# Design review: a nanobody against molybdopterin synthase

The target is the catalytic subunit of molybdopterin synthase from Cyanobacteriota, an enzyme that helps build the molybdenum cofactor. The binder is a 125-residue nanobody. Both chains are numbered sequentially as shown, so nanobody positions do not follow an antibody scheme.

Target sequence: MGGEHFCFTDKPLSIERAYTLTAAPASGAVVTMVGTVRASTGGRAVAFLDYEAFEPMALDVFAQIARQIRERWPATGNIVIHHRLGRLMVGEASVIIAVGNAHRADAFAACQYAIDTLKLDAPIWKKEHWADGDSDWVVGLAVLTEPST

Starting design: QVQLQESGGGLVQPGGSLRLSCAASGLTYPIVLMGWFRQAPGKEREFVAMITNLLGVTDYADSVKGRFTISRDNGKNTVYLQMDSLKPEDTAVYYCAAIVSSGPTKKPYEKLFSWGQGTQVTVSS

Folding the sequences together gives this model.
């Protein structure tokens, strides 16, 4: 049975730390998804984002995602979900999900399940600050009709 | 516009139980969260319980943990609040609340909740 490492932070996320927490001798693959702030959303230029969450509830969602992963892909090792809060500039990482598994196909499947489910169910939302100085909040599933980050 | 319709409020003695229901209709976009808040006379509206739409993950105010249970109807946009071991302090108007998915909107986060009209719960001897 592998470990789980969930956190929210207002500090920059570390891909190296996520990998180090995920890697294990029994895991022949580690798949890492890094969601970054894009320069545009829906064709509109983005200056920066502000992320907010109901943190205790979001952490419970992460735990439930991990439980689902272990039921579906039993050879899963460590599961890491790190999400940044507060202000992020274009190019900064907002979320890192890393999943270790004995087999690479399962690691890919589990990692994709994790990010897709997080985007659907976790109480995390963002305020888009557009390049022209205007801003808008974006909540939930409508965000998921755009390409995944 | 989403509409939330509460039912199940009423008068109950201390130690009793009530079950509240809230049905959502008029949805253009899926619900993200549904739950319950309450407001006692002279107090600010306070969080009671919340449930996520896909995984059914729940959260509760400390004051109701172990006594209240939030649940949802499978495949329907209806949530329930089972209230057991009711106390006079639970007397309030109970509001159903939901956050619905949206594209970009000018509404501040606090105004992203849609609200029902409220149902009175009174706990007295």
């Amino acid at each position: 049975m592998g470990g789980e490492h969930f956190c929210f932070t207002d500090k920059p996320l570390s891909i190296e730390r996520a990998y180090t927490l995920t890697a294990a001798p029994a895991s022949g693959a580690v798949v890492t998804m890094v969601g970054t702030v894009r320069a545009s959303t829906g064709g509109r230029a983005v200056a920066f984002l502000d992320y907010e969450a109901f943190e205790p509830m979001a952490l419970d969602v992460f735990a439930q995602i991990a439980r689902q992963i272990r039921e579906r892909w039993p050879a899963t090792g460590n599961i890491v979900i790190h999400h940044r809060l507060g202000r992020l500039m274009v190019g900064e990482a907002s979320v890192i999900i890393a999943v270790g598994n004995a087999h690479r196909a399962d690691a890919f499947a589990a990692c994709q399940y994790a990010i897709d489910t997080l985007k659907l169910d976790a109480p995390i939302w963002k305020k888009e600050h557009w390049a022209d100085g205007d801003s808008d909040w974006v909540v939930g599933l409508a965000v998921l009709t755009e390409p995944s980050t | 516009q989403v509409q939330l319709q509460e039912s199940g409020g009423g008068l109950v003695q201390p130690g009793g139980s009530l079950r509240l229901s809230c049905a959502a209709s008029g949805l253009t976009y899926p619900i993200v969260l549904m739950g319950w808040f309450r407001q006692a006379p002279g107090k600010e509206r306070e969080f009671v319980a919340m449930i996520t739409n896909l995984l059914g993950v729940t959260d509760y105010a400390d004051s109701v943990k172990g006594r209240f249970t939030i649940s949802r109807d499978n495949g329907k946009n209806t949530v329930y609040l089972q209230m057991d071991s009711l106390k006079p302090e639970d007397t309030a108007v109970y509001y159903c609340a939901a956050i619905v998915s949206s594209g970009p909107t000018k509404k501040p986060y606090e105004k992203l909740f849609s609200w029902g009209q409220g149902t009175q719960v009174t706990v007295s001897s």

In the starting design, CDR2 lay across the target's helices. Its Thr52, Leu54 and Leu55 gathered around the target's Asp121, and Val57 sat against Asp60, Val61 and Gln64. CDR3 ran along a target strand: Ser102 and Thr105 made backbone pairs with Val139 and Trp137, Lys106 formed salt bridges with Asp134 and Asp136, and Tyr109 rested on Trp125 and Trp137. CDR1 contributed mainly Leu33, against Met57.

Structures and outcomes alike were computed, not measured; each change in binding reflects how a structure prediction model rated that variant's interface. Every step started from the incumbent, the best design so far.

## Step 1: Ile51→Tyr/Leu55→Tyr/Val100→Thr

Here Ile51→Tyr/Leu55→Tyr/Val100→Thr lowered predicted binding by a large margin, and the incumbent stayed. Leu55 had been the main contact of the three, nestled against the target's Gln64, Thr117 and Asp121, with a backbone hydrogen bond to Asp121. Ile51 and Val100 had only grazed Met57 and Val139. The model could not place the variant reliably, so its new contacts cannot be read. Tyrosine's extra bulk at position 55 may have been hard to fit, but the three swaps were not separated.

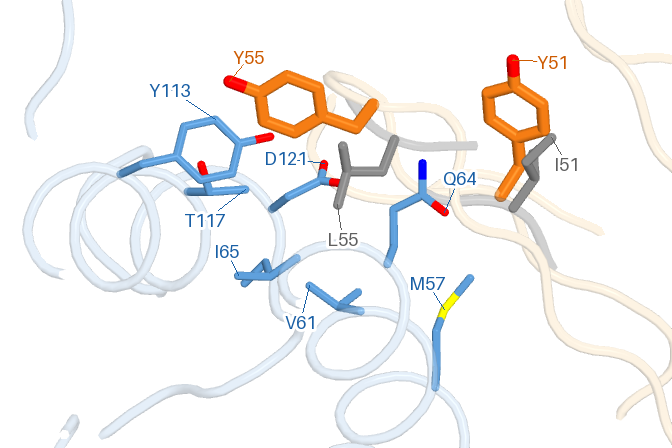
Close-up of Leu55→Tyr and Ile51→Tyr, old side chains gray and new ones orange, with target residues including Gln64, Thr117 and Asp121 in blue. Only one of the repeated predictions is pictured each time, with dashes for its possible hydrogen bonds; the description keeps to bonds found in a majority of the models.

## Step 2: Val57→Tyr/Asp59→Met

Val57→Tyr/Asp59→Met probably impaired binding, with a large predicted drop, and was not carried forward. Val57 had sat against the target's Asp60, Val61 and Gln64, while Asp59 had touched Met57. Again the model gave no trustworthy placement. Tyrosine is much larger than valine, so crowding against the helix is a plausible cause, though Asp59→Met could equally have contributed.

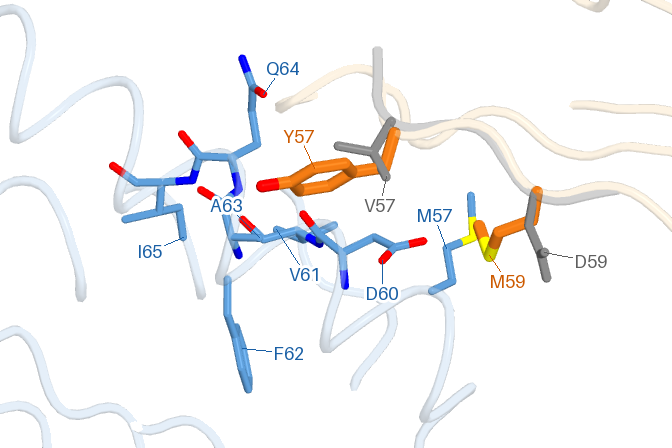
Close-up of Val57→Tyr and Asp59→Met, with the variant laid onto the earlier design's pose, near the target's Met57, Asp60, Val61 and Gln64.

## Step 3: Ile99→Met/Ser102→Gly/Tyr109→Phe

For Ile99→Met/Ser102→Gly/Tyr109→Phe, relative to the incumbent, predicted binding improved, and the variant became the new incumbent. Ile99 had only brushed the target's Val139; Met99 packed against both Val139 and Trp125. Gly102 kept the backbone pair with Val139, and Phe109 kept both tryptophans, Trp125 and Trp137. There were costs: Lys106 lost its hydrogen bond to the backbone of Ser135 and came near the like-charged Arg44, and Leu112 left Val139. The longer, nonpolar Met99 probably suited this greasy patch, but the gain belongs to the set.

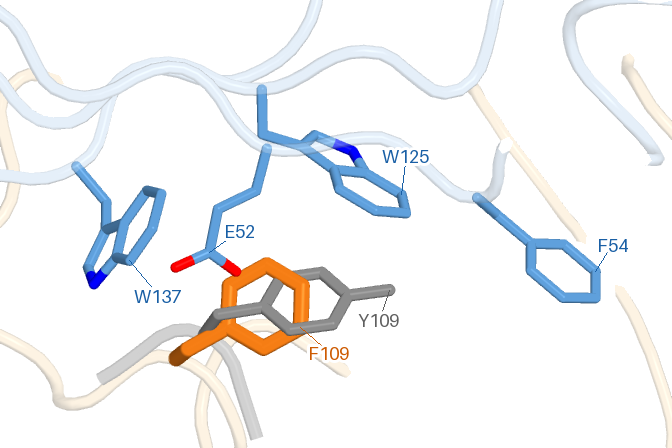
Close-up of Tyr109→Phe near the target's Trp125 and Trp137.

## Step 4: Ser101→Ile/Gly102→Phe/Pro104→Lys

Applied to the incumbent, Ser101→Ile/Gly102→Phe/Pro104→Lys was predicted to disfavor binding, and the incumbent stood. Gly102 had paired backbone to backbone with the target's Val139; Phe102 lost that bond and merely skimmed the same residue. Pro104 had covered Trp130, Asp136 and Val138, whereas Lys104 kept only Asp136. Ile101, like Ser101, made just light contacts around Val139 and Ala142. Leu33 gained Pro123. The lost backbone pair probably hurt, though it cannot be separated from the contacts lost at position 104.

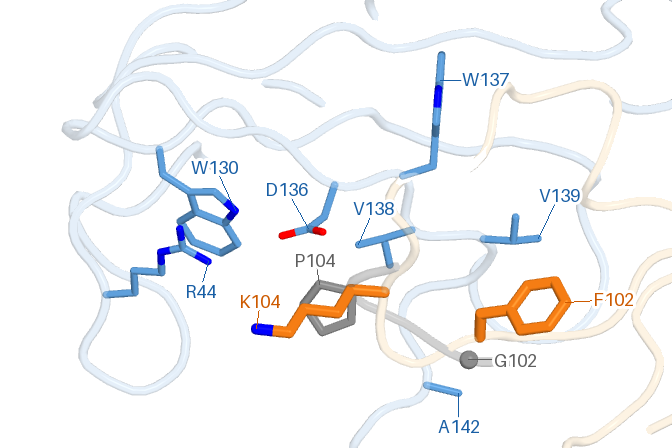
Close-up of Pro104→Lys and Gly102→Phe near the target's Trp130, Asp136, Val138 and Val139.

## Step 5: Tyr29→Gly/Val32→Asn/Met99→Arg/Gly103→Tyr

Here Tyr29→Gly/Val32→Asn/Met99→Arg/Gly103→Tyr lowered predicted binding, and the incumbent was kept. Arg99 held on to the target's Val139 but gave up Trp125. Gly29 lost Tyr29's light touches on Thr145, Glu146 and Pro147. Asn32 and Tyr103 made only glancing contacts, as Val32 and Gly103 had, and Pro104 came away from Trp130. A charged arginine is probably a poorer match than methionine for this nonpolar patch, but four swaps moved together.

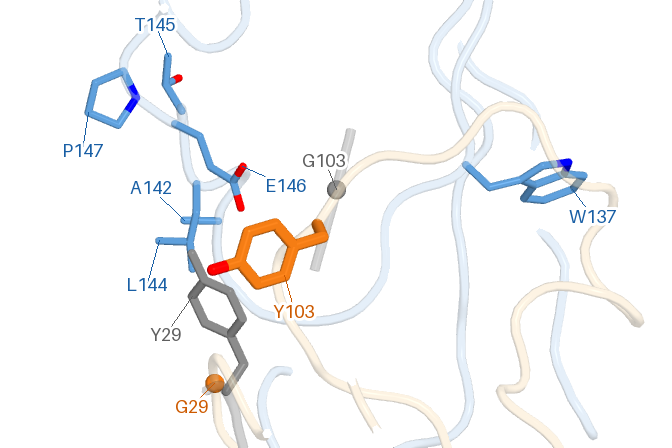
Close-up of Gly103→Tyr and Tyr29→Gly near the target's Trp137, Ala142, Glu146 and Pro147.

## Step 6: Tyr29→Asn/Thr52→Ile

Tyr29→Asn/Thr52→Ile probably impaired binding, again with a large predicted loss, and was dropped. Thr52 had rested on the target's Met57 and Asp121 and hydrogen-bonded to Asp121. Tyr29 had made only light contacts near Pro147. The variant had no dependable pose. Isoleucine's side chain cannot hydrogen-bond, so losing the link to Asp121 is a reasonable suspect, with Tyr29→Asn not ruled out.

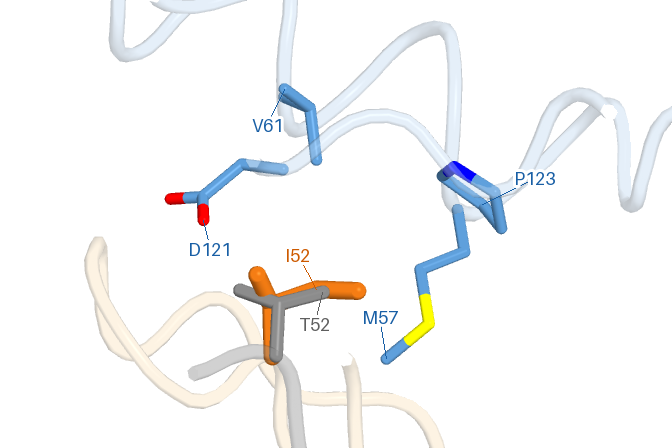
Close-up of Thr52→Ile near the target's Met57 and Asp121.

## Step 7: Leu33→Ile/Val57→Leu

For Leu33→Ile/Val57→Leu, relative to the incumbent, predicted binding deteriorated sharply, and the incumbent remained. Leu57 kept all of Val57's neighbors on the target: Asp60, Val61 and Gln64. Ile33 sat on Pro123 where Leu33 had sat on Met57, and the binder's Met50 gained Phe54. These modest changes do not explain so large a drop.

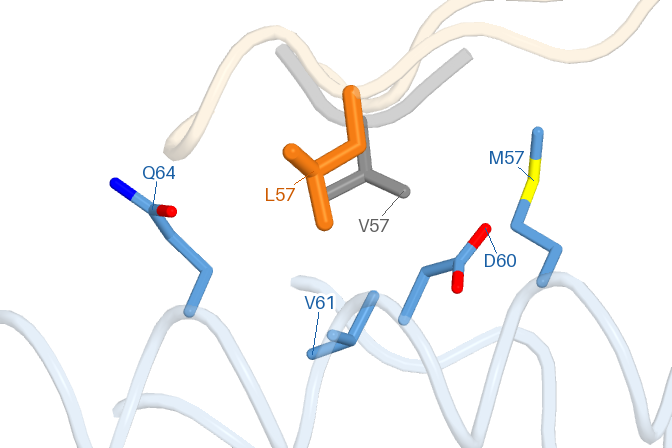
Close-up of Val57→Leu near the target's Asp60, Val61 and Gln64.

## Step 8: Gly103→Tyr/Pro104→Arg

Applied to the incumbent, Gly103→Tyr/Pro104→Arg was predicted to be about neutral for binding, so it was not adopted. Yet the contacts looked richer. Arg104 formed salt bridges with the target's Glu128 and Glu146, kept Pro104's neighbors Trp130, Asp136 and Val138, and added Val143. Tyr103 gained a backbone pair with Val139 and packed against it. Gly102 gained backbone pairs with Ala142 and Leu144, Leu112 regained Val139, and Lys106 moved away from Arg44. Only Thr105's packing on Trp137 was lost. Why all this brought no predicted gain is not evident from the contacts.

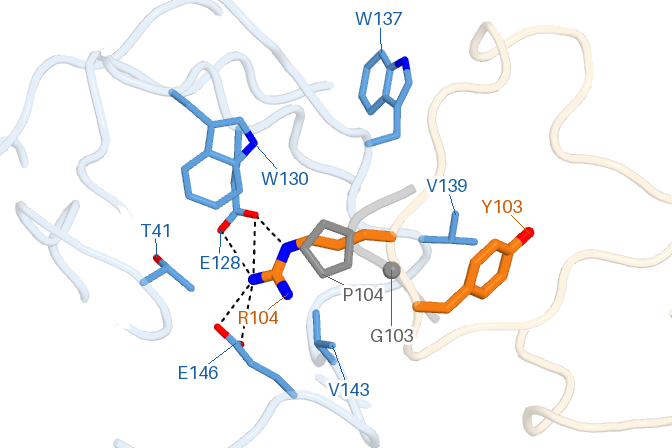
Close-up of Pro104→Arg and Gly103→Tyr near the target's Glu128, Trp130, Val139 and Glu146.

## Step 9: Val32→Leu/Thr52→Arg/Leu54→Phe/Gly103→Asn

Here Val32→Leu/Thr52→Arg/Leu54→Phe/Gly103→Asn lowered predicted binding by a wide margin, and the incumbent stayed. Thr52 had contacted the target's Met57 and hydrogen-bonded to Asp121; Leu54 had covered Leu120 and Asp121, with a backbone hydrogen bond to the latter. Val32 and Gly103 had made slight contacts only. No reliable placement emerged. Arginine's charge is opposite to that of Asp121, but it is far larger than threonine, so size may have been the problem. The step does not isolate it.

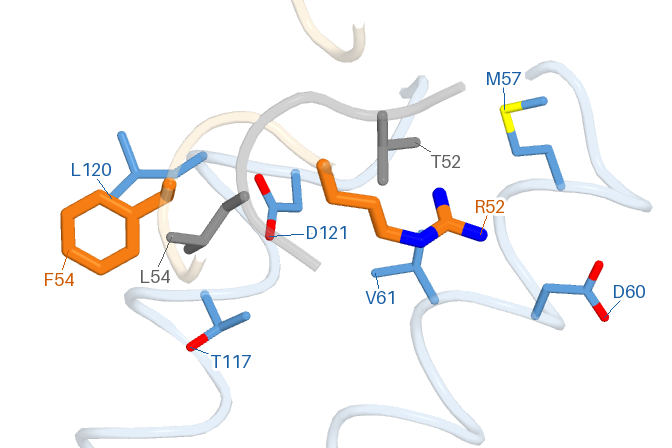
Close-up of Leu54→Phe and Thr52→Arg near the target's Met57, Leu120 and Asp121.

## Step 10: Tyr29→Phe/Val100→Leu

Tyr29→Phe/Val100→Leu probably made no real difference to binding, and the incumbent was retained. Tyr29 had lightly touched the target's Thr145, Glu146 and Pro147; Phe29 held no lasting contact. Leu100 grazed Val139 just as Val100 had. With so little contact at stake, a flat prediction is unsurprising.

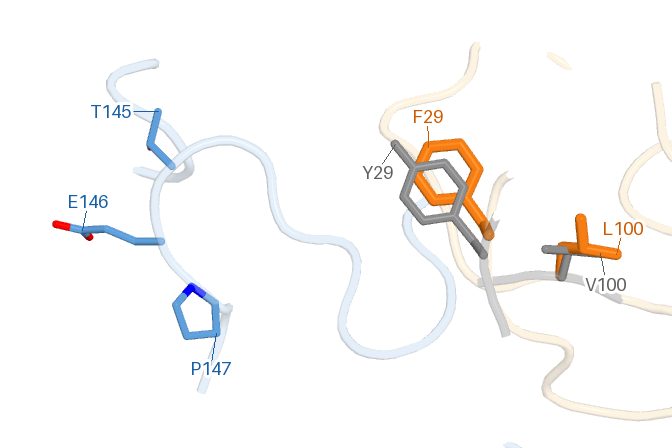
Close-up of Tyr29→Phe and Val100→Leu near the target's Thr145, Glu146 and Pro147.

## Step 11: Val32→Met/Leu54→His/Gly56→His

For Val32→Met/Leu54→His/Gly56→His, relative to the incumbent, predicted binding held about level, and the swaps were not carried forward. Met32 turned Val32's light contact into packing against the target's Pro123, Val139 and Gly140. His54 kept the backbone hydrogen bond to Asp121 but lost Leu120. His56 brushed Asp121 much as Gly56 had, and Leu33 gained Pro123. The gain at position 32 may have offset the loss at 54.

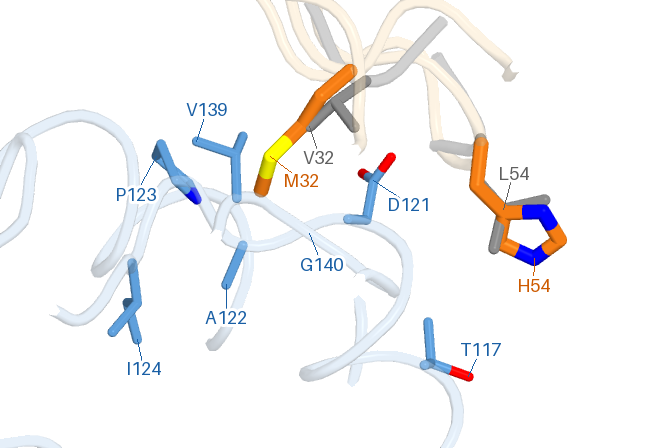
Close-up of Val32→Met and Leu54→His near the target's Asp121, Pro123, Val139 and Gly140.

## Step 12: Asn53→Trp/Pro104→Arg

Applied to the incumbent, Asn53→Trp/Pro104→Arg was predicted to favor binding, and it became the new incumbent. Arg104 formed a salt bridge with the target's Glu128 and stayed against Trp130 and Val138, though it left Asp136. Trp53 showed only the backbone hydrogen bond to Asp121 that Asn53 already had. Elsewhere, Leu33 moved from Met57 to Pro123, Leu112 gained Trp125 and Val139, and Thr105 lost its packing on Trp137. The opposite charges of Arg104 and Glu128 probably helped, but the same arginine had been level beside Tyr103 in step 8, so the credit stays shared.

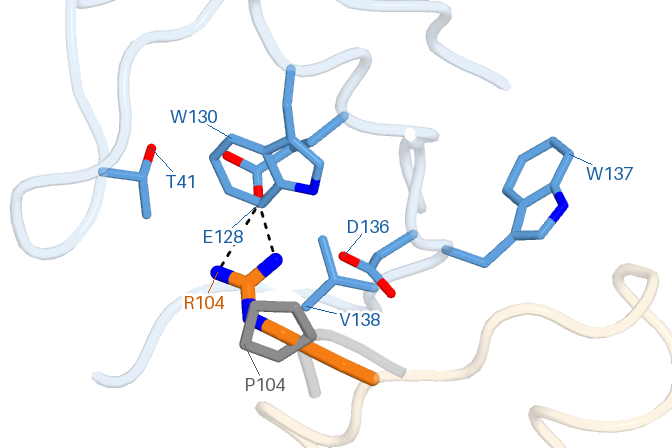
Close-up of Pro104→Arg near the target's Glu128, Trp130, Asp136 and Val138.

## Step 13: Thr28→Phe/Leu54→Asn/Thr105→Met/Lys107→Leu

Here Thr28→Phe/Leu54→Asn/Thr105→Met/Lys107→Leu lowered predicted binding, and the incumbent was kept. Phe28 gained packing on the target's Pro147, and Leu107 gained a backbone hydrogen bond to Trp137. Met105 preserved Thr105's backbone pair with Trp137. Asn54 kept its backbone bond to Asp121 but lost Leu120, a loss His54 had also shown without a predicted penalty. The contacts do not account for the drop.

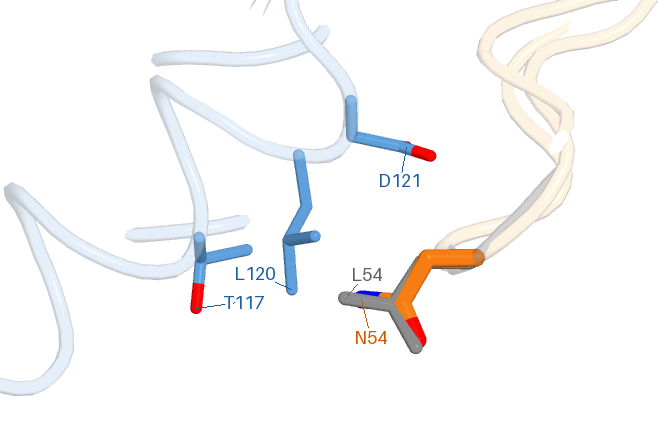
Close-up of Leu54→Asn near the target's Thr117, Leu120 and Asp121.

## Step 14: Tyr29→Asp/Pro30→Arg/Ser101→Leu

Tyr29→Asp/Pro30→Arg/Ser101→Leu probably impaired binding, with a large predicted drop, and was set aside. The binder settled in a different pose. Asp29, replacing a tyrosine without steady contact, made backbone hydrogen bonds to the target's Gln64 and Arg67. Arg30 skimmed Gln64 and Gln68, and Leu101 landed on Gln64, Thr117 and Asp121, the patch Leu55 had occupied at the start. Because the whole arrangement moved, no single swap can be blamed.

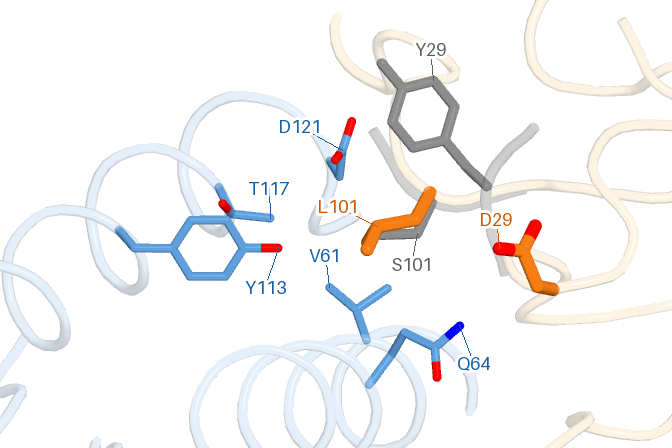
Close-up of Ser101→Leu and Tyr29→Asp, with the old binder laid onto the new pose, near the target's Gln64, Thr117 and Asp121.

## Step 15: Gly102→Ile/Pro108→Phe

For Gly102→Ile/Pro108→Phe, relative to the incumbent, predicted binding deteriorated, and the incumbent stood. Ile102 packed against the target's Val139 but lost Gly102's backbone pair with it. Phe108 lost Pro108's slight touch on Trp137, and Leu112 came off Trp125. As with Phe102 in step 4, side-chain contact probably did not make up for the missing backbone bond, though Pro108→Phe may have played a part.

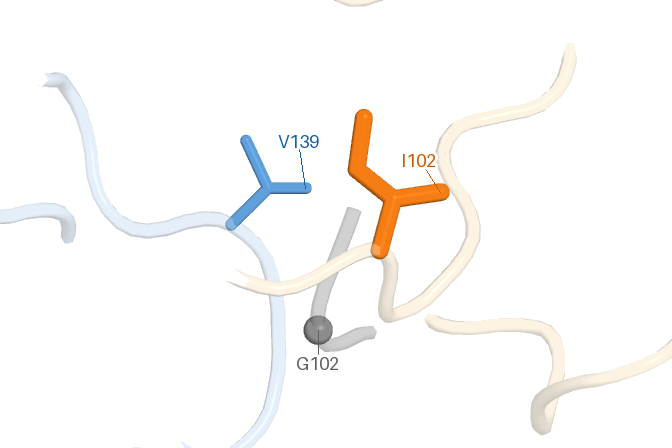
Close-up of Gly102→Ile, with the old binder laid onto the new pose, near the target's Val139.

## Step 16: Pro30→Arg/Val32→Leu/Ser101→Leu/Gly103→Leu

Applied to the incumbent, Pro30→Arg/Val32→Leu/Ser101→Leu/Gly103→Leu was predicted to favor binding, and it became the new incumbent. Leu32 kept Val32's contact with the target's Asp121 and added Val139. Leu101 turned light touches into packing on Leu120 and Gly140. Leu103 gained both a backbone pair with Val139 and packing against it. Arg30 only grazed Leu120, and Lys106 moved away from Arg44. The leucines probably suited this largely nonpolar surface. Arg30 and Leu101 had also featured in step 14, beside Asp29, so their value seems to depend on their company.

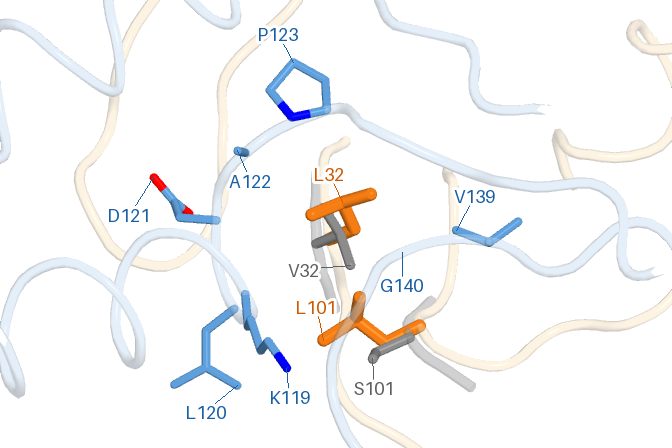
Close-up of Val32→Leu and Ser101→Leu near the target's Leu120, Asp121, Val139 and Gly140.

## Step 17: Gly102→Ala/Phe109→Thr

Here Gly102→Ala/Phe109→Thr lowered predicted binding by a large margin, and the incumbent stayed. Ala102 lost the backbone pair with the target's Val139, and Thr109 lost Phe109's packing on Trp125. The pose shifted: Leu32 left Asp121 and Val139, and Leu54 left Leu120. The binder's Phe37 gained Leu144 and its Lys111 gained Val138 and Val139. Threonine has no aromatic ring to set against Trp125, which may explain part of the loss.

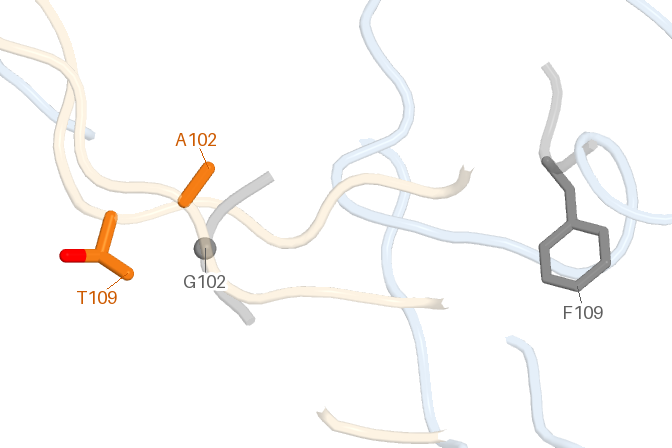
Close-up of Gly102→Ala and Phe109→Thr, with the old binder laid onto the new pose and no target residue close enough to be drawn.

## The overall best design

The incumbent from step 16 finished as the best design, with predicted binding far better than the start and a confidently modelled interface. It carried Pro30→Arg, Val32→Leu, Asn53→Trp, Ile99→Met, Ser101→Leu, Ser102→Gly, Gly103→Leu, Pro104→Arg and Tyr109→Phe.

Final design: QVQLQESGGGLVQPGGSLRLSCAASGLTYRILLMGWFRQAPGKEREFVAMITWLLGVTDYADSVKGRFTISRDNGKNTVYLQMDSLKPEDTAVYYCAAMVLGLRTKKPFEKLFSWGQGTQVTVSS

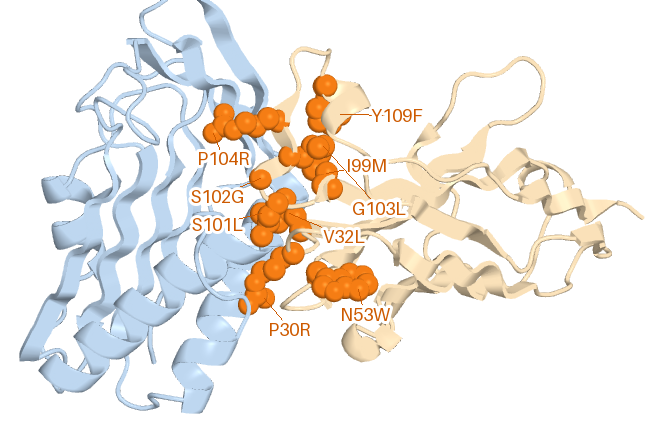
The whole final complex, target pale blue and binder pale orange, with the side chains that differ from the start as orange spheres.

## What this target wants from a binder

The predictions favor leaving the CDR2 core alone. Thr52, small and hydrogen-bonded to the target's Asp121, was followed by large predicted losses when replaced by isoleucine or arginine. So were Leu55 when replaced by tyrosine, and Val57 when replaced by tyrosine or leucine. Every one of these swaps had company, so the warning is strong but not proven position by position. Leu54 looked more forgiving: histidine was level in its set, while asparagine and phenylalanine appeared in losing ones.

Along the target's Val139 strand, position 102 wants a residue that keeps the backbone pair. Serine and glycine did; phenylalanine, isoleucine and alanine all lost it, and each came with a predicted drop. Nonpolar side chains are favored around it: methionine at 99 for Trp125 and Val139, and leucine at 32, 101 and 103 as a set. An aromatic residue at 109 suits Trp125.

Charge belongs at the acidic edge. Lys106, never swapped, bridged Asp134 and Asp136, and Arg104 reached Glu128 both times it was tried, with one level result and one improvement. Lysine at 104 made no such bridge and came in a losing set.

The predictions advise against arginine at 99, bulk at 102, and swaps that disturb the contacts around Asp121. Changes at 29 promise little: phenylalanine was level in its pair, while glycine, asparagine and aspartate all appeared in losing sets. The most useful next test would be to try the carried swaps one at a time, starting with Trp53 and Arg104.